Engineer: The target is a DUF6194 domain-containing protein from Deinococcus: MNEEELLSTLFALFPHAVKVTSGGTTFWFAAGDRRQMMPFLTLVTDDEHDAASNLGRPGVYRLNVGLSADEYRGRFGPPPPALGDGQTAVPGHDPAALDVLMPHPVYSALYWACVLSPSPATLARLTPLLLAAYDRASRRVRSGT

The starting antibody Fv, numbered sequentially along its heavy (H:) and light (L:) chains, is: VH: QVQLQESGPGLVAPSQSLSITCTVSGFSLTSFDVNWVRQPPGKGLEWLGMITGDDGAAYNSALKSRLSISKDNSKSQVFLKMNSLHTDDTARYYCARPAHKAFDYWGQGTTLTVSS VL: DIVLTQSPASLSASVGETVTITCRASGNVGNFLAWYQQKQGKSPQLLVYYASKLADGVPSRFSGSGSGTQYSLKINSLQPEDFGSYYCQHNYGFRGTFGGGTKLEIK

Structure prediction before any mutation:
Amino acid sequence: MNEEELLSTLFALFPHAVKVTSGGTTFWFAAGDRRQMMPFLTLVTDDEHDAASNLGRPGVYRLNVGLSADEYRGRFGPPPPALGDGQTAVPGHDPAALDVLMPHPVYSALYWACVLSPSPATLARLTPLLLAAYDRASRRVRSGT
Amino acid sequence: QVQLQESGPGLVAPSQSLSITCTVSGFSLTSFDVNWVRQPPGKGLEWLGMITGDDGAAYNSALKSRLSISKDNSKSQVFLKMNSLHTDDTARYYCARPAHKAFDYWGQGTTLTVSS
Amino acid sequence: DIVLTQSPASLSASVGETVTITCRASGNVGNFLAWYQQKQGKSPQLLVYYASKLADGVPSRFSGSGSGTQYSLKINSLQPEDFGSYYCQHNYGFRGTFGGGTKLEIK
């Protein structure tokens, strides 16, 4: 789906989320979480900060989501250790592949996953993960601010 | 009230390992990130890494092979471990809590001297 | 990684003067730019977040501005307590990066 269709869907799912756009990245925070540094969702449209996914291709973008440790491990196994390497890709995954949920090529040790330019069907299948990420972020706002 | 306090060994020999503890109060480690920053004498601030409420971690790329950050949520403690110490690791070490995409709460810092 | 280049590295000024410190980023950091003051022997203290928002308790003589890759901290009518070191920081993409610092000394 194109970027405008994706954004329309995300606005419908998260009408109260706080959004901050900076260059080619939109950061999505839980309602009332204007003071936290932890987005639950990001949308990236260029390679300015990392080039792992080759976002220079026309119409390609990367939707990133923070998973729980259990969600991440259940889908991908443990992430690579945060110590001892400088890798930008998780073995067995192509960070430039479209329409496939995969470990985030930079932030897998933070339990982040991504999908490039998802189809409507793929986004529908991922919606429970997006809703769970929002719910976790919302609980943090209520408990910690 | 939010507080962070660092404690560490003070003096360590080269090639040994460092462990510094950040003890926090006034917030839960399951809800907030904790960041580590150091400052060599007479020099600027250097970000070292962070740990999230869900135990995710990220590190300064130049130091990644030597750093480990862990925590004990029940004790309200965050641990910075650094292996293979050099004299260049002599610095004041801080823990900080982020807010507003910035660090609004800092500990007092603890000085580490790496000397033979 | 986005590198922050702070200028000047040091600055001498008199009480009552207005000074401006600049921070240039190697890539767009958006509004995720902060400024800190550090007095000798003390922890850094947050002055400005989101490029232009003053932290609680910071005097209105401080102001931050800028966008994209160019940012500034302005201090109007310097007071004796304003002398010390100043750092910019971005927090784009879960990594904190600091500028090299600016030492503000009394002339």
């Amino acid at each position: 789906m194109n970027e405008e269709e994706l954004l329309s869907t995300l606005f419908a799912l998260f009408p109260h989320a706080v959004k901050v756009t900076s260059g080619g990245t939109t950061f999505w925070f839980a309602a009332g979480d204007r003071r936290q540094m932890m987005p639950f969702l990001t949308l990236v449209t260029d390679d300015e900060h990392d080039a792992a996914s080759n976002l220079g291709r026309p119409g390609v973008y990367r939707l990133n989501v923070g998973l729980s440790a259990d969600e991440y491990r259940g889908r991908f196994g443990p992430p690579p250790p945060a110590l001892g390497d400088g890798q930008t890709a998780v073995p067995g995954h192509d960070p430039a592949a479209l329409d496939v949920l995969m470990p985030h090529p930079v932030y897998s040790a933070l339990y982040w996953a991504c999908v490039l330019s998802p189809s409507p069907a793929t986004l529908a299948r991922l919606t429970p993960l997006l809703l769970a990420a929002y719910d976790r972020a919302s609980r943090r706002v209520r408990s910690g601010t | 009230q939010v507080q962070l306090q660092e404690s560490g060994p003070g003096l360590v020999a080269p090639s040994q390992s460092l462990s510094i503890t950040c003890t926090v109060s006034g917030f839960s480690l399951t809800s907030f990130d904790v960041n580590w920053v150091r400052q060599p004498p007479g020099k600027g601030l250097e970000w070292l890494g962070m740990i999230t409420g869900d135990d995710g971690a990220a590190y300064n790329s130049a130091l990644k092979s030597r750093l480990s950050i862990s925590k004990d949520n029940s004790k309200s403690q965050v641990f910075l471990k650094m292996n293979s110490l050099h004299t260049d690791d002599t610095a004041r070490y801080y823990c900080a809590r982020p807010a507003h995409k910035a660090f609004d709460y800092w500990g007092q810092g603890t000085t580490l001297t790496v000397s033979s | 990684d986005i590198v922050l280049t702070q200028s000047p590295a040091s600055l001498s000024a008199s009480v009552g003067e207005t000074v401006t410190i600049t921070c240039r980023a190697s890539g767009n950091v958006g509004n995720f730019l902060a400024w800190y003051q550090q007095k000798q022997g003390k922890s850094p203290q947050l002055l400005v977040y989101y490029a232009s928002k003053l932290a609680d308790g910071v005097p209105s003589r401080f102001s931050g501005s800028g966008s994209g890759t160019q940012y500034s901290l302005k201090i109007n009518s310097l007071q004796p307590e304003d002398f010390g070191s100043y750092y910019c920081q971005h927090n784009y993409g879960f990594r904190g990066t600091f500028g090299g610092g600016t030492k503000l000394e009394i002339k």

Analyst: All structures and outcomes here are computed predictions, with no laboratory measurement behind them.

Engineer: H:His100 in CDR-H3 rests against the target's Arg35, with a hydrogen bond between their backbones. Does tyrosine in its place make the binder stick better?

Analyst: No, predicted binding stays roughly where it was, so the starting design remains the reference. Tyrosine keeps both contacts and adds Arg34. A backbone bond needs no particular side chain, which may explain the tolerance.

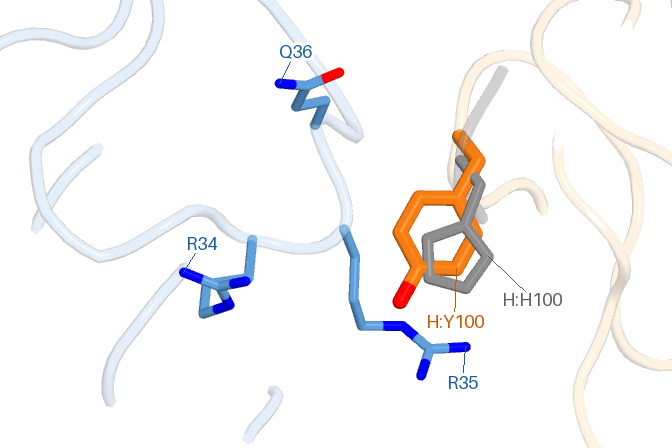
Tyrosine in place of H:His100 near Arg34, Arg35 and Gln36, with the old side chain gray, the new one orange and target residues blue. In every panel, a dashed line is a polar contact in that particular model; a bond that most other predictions lack is treated as absent in the text.

Engineer: H:Pro98 lies against the target's Met37. What is the effect of phenylalanine there?

Analyst: Negative, in the prediction. The model cannot place the phenylalanine confidently, so contacts offer no explanation. Proline's compact, rigid ring may help shape CDR-H3.

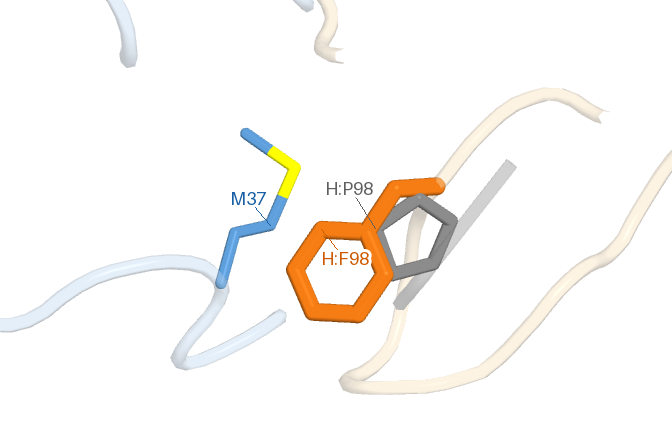
Phenylalanine in place of H:Pro98, with the target's Met37.

Engineer: H:Asp54 in CDR-H2 forms a salt bridge with the target's Arg140. Where does a glutamate variant land relative to the reference?

Analyst: Above it in the prediction, becoming the new reference. Glutamate gives up the salt bridge, meets the target's Ser68 and Tyr111, and hydrogen-bonds to the Ala69 backbone. Its extra methylene probably brings that patch within reach.

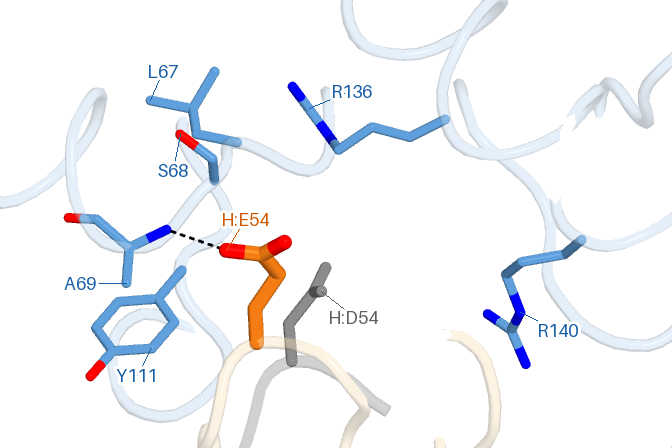
Glutamate in place of H:Asp54, with the target's Ser68, Ala69, Tyr111 and Arg140.

Engineer: H:Lys101 grazes the target's Arg35, Gln36 and Met37, while L:Gly93 in CDR-L3 bonds through its backbone to the target's Tyr107. Is binding impaired by glutamine in place of H:Lys101 together with methionine in place of L:Gly93?

Analyst: Not at all; it is predicted to be enhanced, and both mutations join the reference. Methionine nestles among the target's Phe27, Pro39, Thr42, Tyr107 and Trp112, plausibly filling a largely hydrophobic hollow. Glutamine makes only light contact but removes a positive charge near Arg35. Neither can be credited alone.

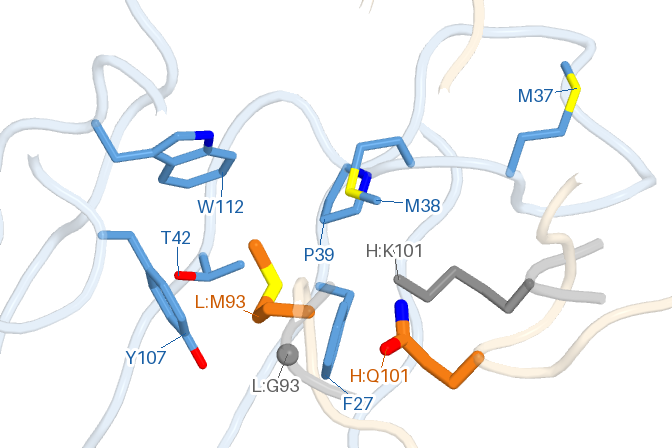
Methionine in place of L:Gly93 and glutamine in place of H:Lys101, with the target's Phe27, Pro39, Thr42, Tyr107 and Trp112.

Engineer: H:Phe32 in CDR-H1 touches the target's Met37 and Gly144, and H:Pro98 now only brushes Met37. Do tyrosine in place of H:Phe32 and asparagine in place of H:Pro98 strengthen binding?

Analyst: No, together they weaken predicted binding. Tyrosine hydrogen-bonds to Arg35 and asparagine to the Met37 backbone, but H:Glu54 loses Ala69 and Tyr111. Removing proline may again unsettle the loop, though either mutation could be responsible.

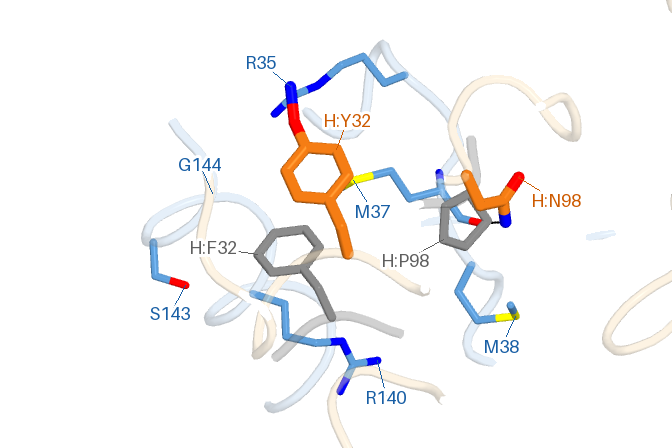
Tyrosine in place of H:Phe32 and asparagine in place of H:Pro98, with the target's Arg35, Met37 and Gly144.

Engineer: L:Tyr92 hydrogen-bonds to the target's Thr25 and sits against Thr25, Phe27 and His49. What is the effect of leucine there?

Analyst: Negative, by the model's estimate. Leucine keeps only Phe27. It may fit this partly polar patch poorly, although lost contacts need not be the cause.

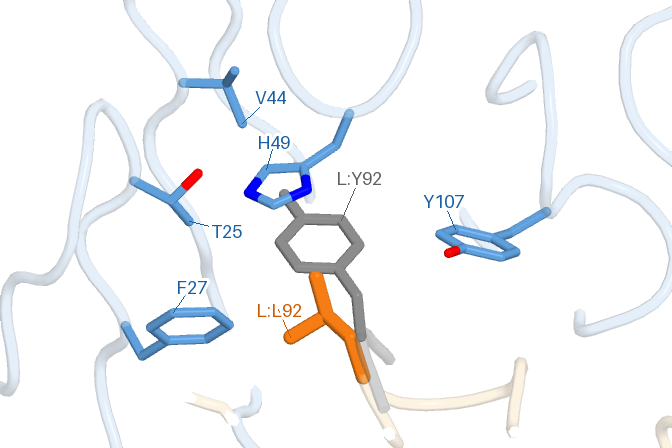
Leucine in place of L:Tyr92, with the target's Thr25, Phe27 and His49.

Engineer: Where does aspartate in place of the same L:Tyr92 land?

Analyst: Below the reference, as predicted. Aspartate hydrogen-bonds to the target's His49 but leaves Thr25 and Phe27, and L:Met93 loses Thr42. A charge beside the hydrophobic hollow may be costly.

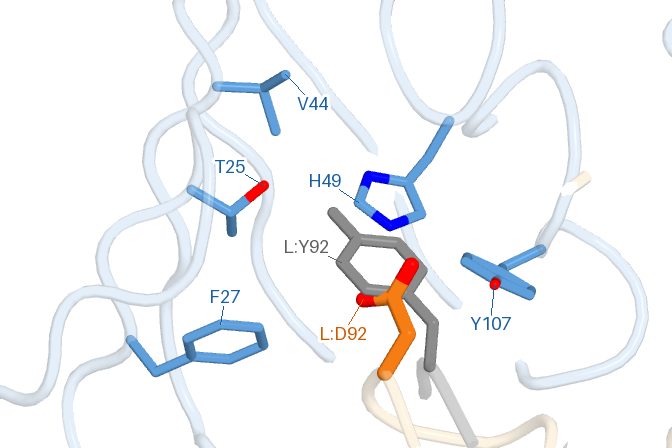
Aspartate in place of L:Tyr92, with the target's Thr25, Phe27 and His49.

Engineer: L:Tyr50 in CDR-L2 contacts the target's Val20 and hydrogen-bonds to Gln36. Is binding impaired by asparagine there?

Analyst: No, predicted binding is preserved, and the reference stands. Asparagine only skims Gln36, suggesting that the tyrosine's contacts contribute little.

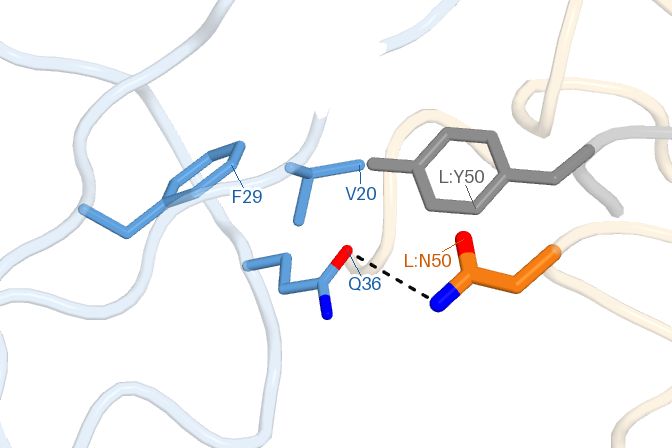
Asparagine in place of L:Tyr50, with the target's Val20, Phe29 and Gln36.

Engineer: H:His100 now has backbone bonds to the target's Arg35 and Gln36, and L:Tyr92 still meets Thr25, Phe27 and His49. Do asparagine in place of H:His100 and phenylalanine in place of L:Tyr92 improve binding?

Analyst: No, the pair makes predicted binding worse. Asparagine holds Arg35 but not Gln36, and phenylalanine, lacking the hydroxyl, loses Thr25. H:Glu54 also slips from Ala69 and Tyr111. The cost cannot be assigned to one mutation.

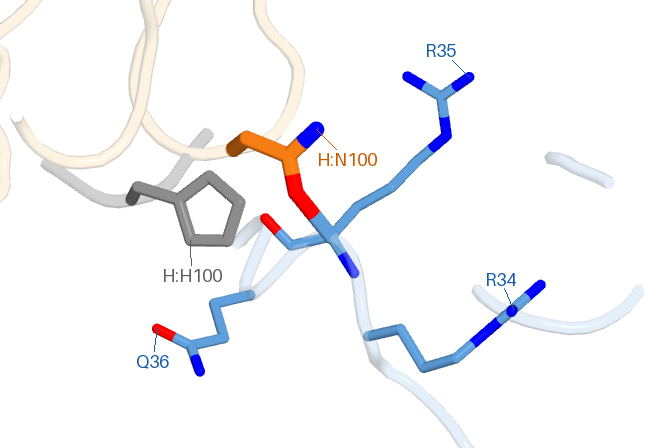
Asparagine in place of H:His100, with the target's Arg34, Arg35 and Gln36.

Engineer: H:Ala58 in CDR-H2 scarcely reaches the target's Leu110. What is the effect of leucine in its place?

Analyst: Positive, in the prediction, so this variant becomes the reference. Leucine presses against the target's Tyr107 and Leu110, probably burying nonpolar surface that alanine is too short to cover.

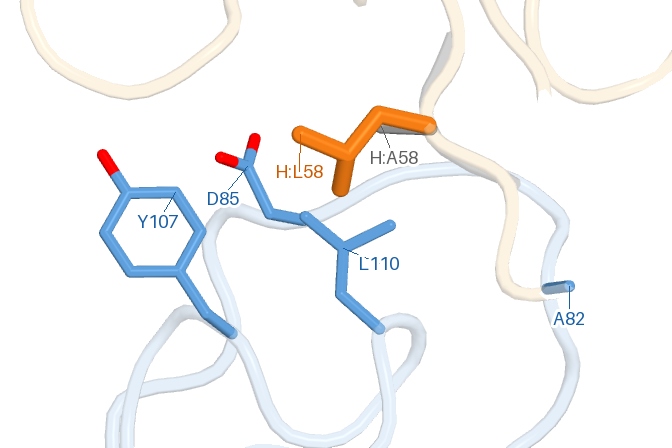
Leucine in place of H:Ala58, with the target's Tyr107 and Leu110.

Engineer: In this reference, H:His100 rests on the target's Arg35 and bonds to its backbone. Where does tyrosine in its place land now?

Analyst: On par in the prediction, so histidine stays. Tyrosine makes the same contacts, again suggesting that either ring serves.

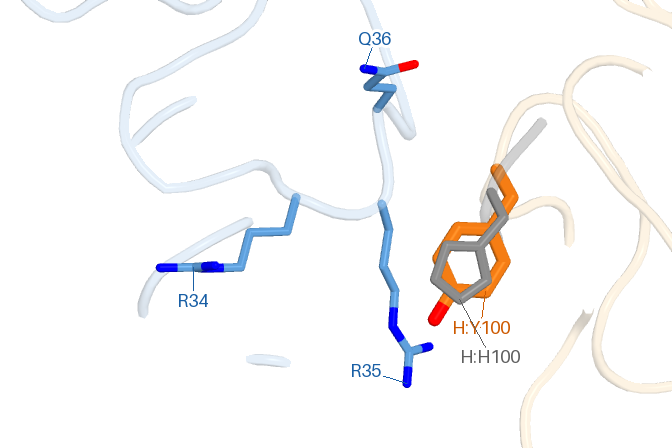
Tyrosine in place of H:His100, with the target's Arg34, Arg35 and Gln36.

Engineer: H:Asp33 in CDR-H1 makes only glancing contact with the target's Met38. Is binding impaired by asparagine there?

Analyst: Not at all; predicted binding improves, and the mutation joins the reference. Asparagine settles against the target's Met37, as does H:Pro98, while H:His100 gains a bond to the Arg34 backbone. A neutral amide is probably easier than a carboxylate to bury beside methionines.

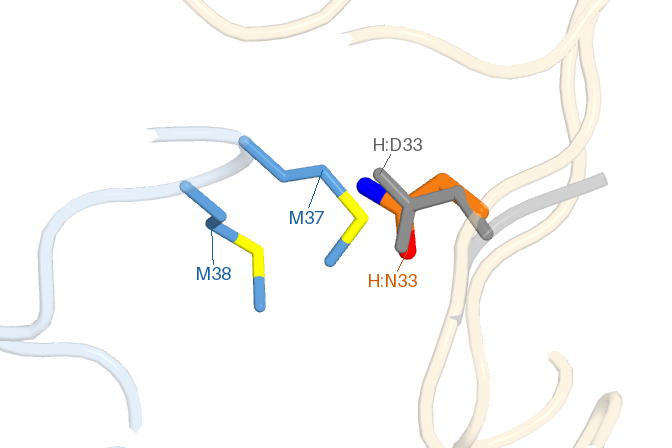
Asparagine in place of H:Asp33, with the target's Met37 and Met38.

Engineer: L:Arg95 in CDR-L3 has a salt bridge and a hydrogen bond with the target's Asp85. Does leucine there make the binder stick better?

Analyst: No, predicted binding barely moves, and arginine stays. Leucine trades Asp85 for the target's Tyr107, so nonpolar contact may offset the lost charge pair.

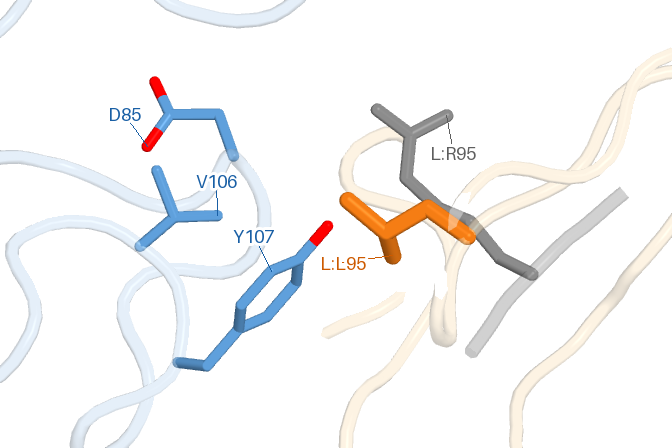
Leucine in place of L:Arg95, with the target's Asp85 and Tyr107.

Engineer: L:Tyr92 retains its contacts with the target's Thr25, Phe27 and His49. What is the effect of threonine there?

Analyst: Neutral, as modelled, so tyrosine stays. Threonine loses all three and just grazes the target's Tyr107. Lost contacts alone therefore do not explain the leucine and aspartate results, although those came from an earlier reference.

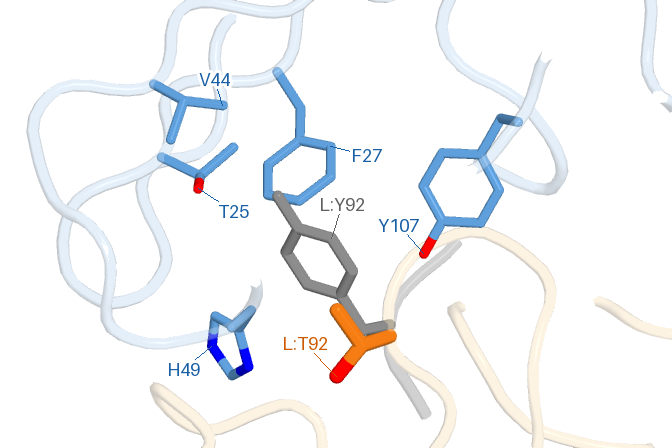
Threonine in place of L:Tyr92, with the target's Thr25, Phe27, His49 and Tyr107.

Engineer: L:Asn28 in CDR-L1 touches the target's Glu48 and bonds to it through its own backbone. Where does a valine variant land?

Analyst: Level with the reference in the prediction, and it is not kept. Valine still touches Glu48 without the bond, which suggests that bond matters little.

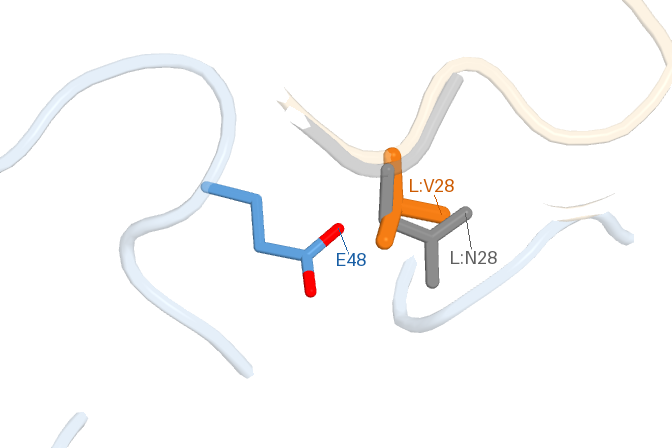
Valine in place of L:Asn28, with the target's Glu48.

Engineer: Which design is best overall?

Analyst: The one carrying H:Asn33, H:Glu54, H:Leu58, H:Gln101 and L:Met93. It is predicted to bind far better than the start, with a confidently modelled interface. Its sequence is: VH: QVQLQESGPGLVAPSQSLSITCTVSGFSLTSFNVNWVRQPPGKGLEWLGMITGEDGALYNSALKSRLSISKDNSKSQVFLKMNSLHTDDTARYYCARPAHQAFDYWGQGTTLTVSS VL: DIVLTQSPASLSASVGETVTITCRASGNVGNFLAWYQQKQGKSPQLLVYYASKLADGVPSRFSGSGSGTQYSLKINSLQPEDFGSYYCQHNYMFRGTFGGGTKLEIK

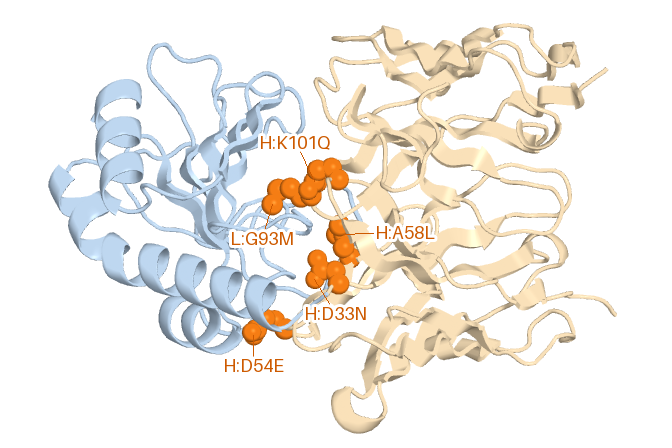
The final complex, with the target pale blue, the binder pale orange and side chains that differ from the start as orange spheres.

Engineer: What does this target want from a binder?

Analyst: The predictions favor nonpolar side chains against the target's Phe27, Tyr107, Leu110 and Trp112. That surface is covered by H:Leu58, by L:Phe94, which was never varied, and by L:Met93, whose gain is shared with H:Gln101. They also favor neutral H:Asn33 beside the target's Met37, and the longer reach of H:Glu54 toward Ala69 and Tyr111. CDR-H3 holds the target's Arg34 to Gln36 largely through backbone bonds, with histidine or tyrosine serving at H:100.

The predictions argue against replacing H:Pro98, at least with phenylalanine, and against leucine or aspartate at L:92, where tyrosine and threonine fare alike. L:Asn28, L:Tyr50 and L:Arg95 each tolerate the replacement tried. An added hydrogen bond or a retained salt bridge is no guarantee of better predicted binding here; close packing without buried charge appears the better guide.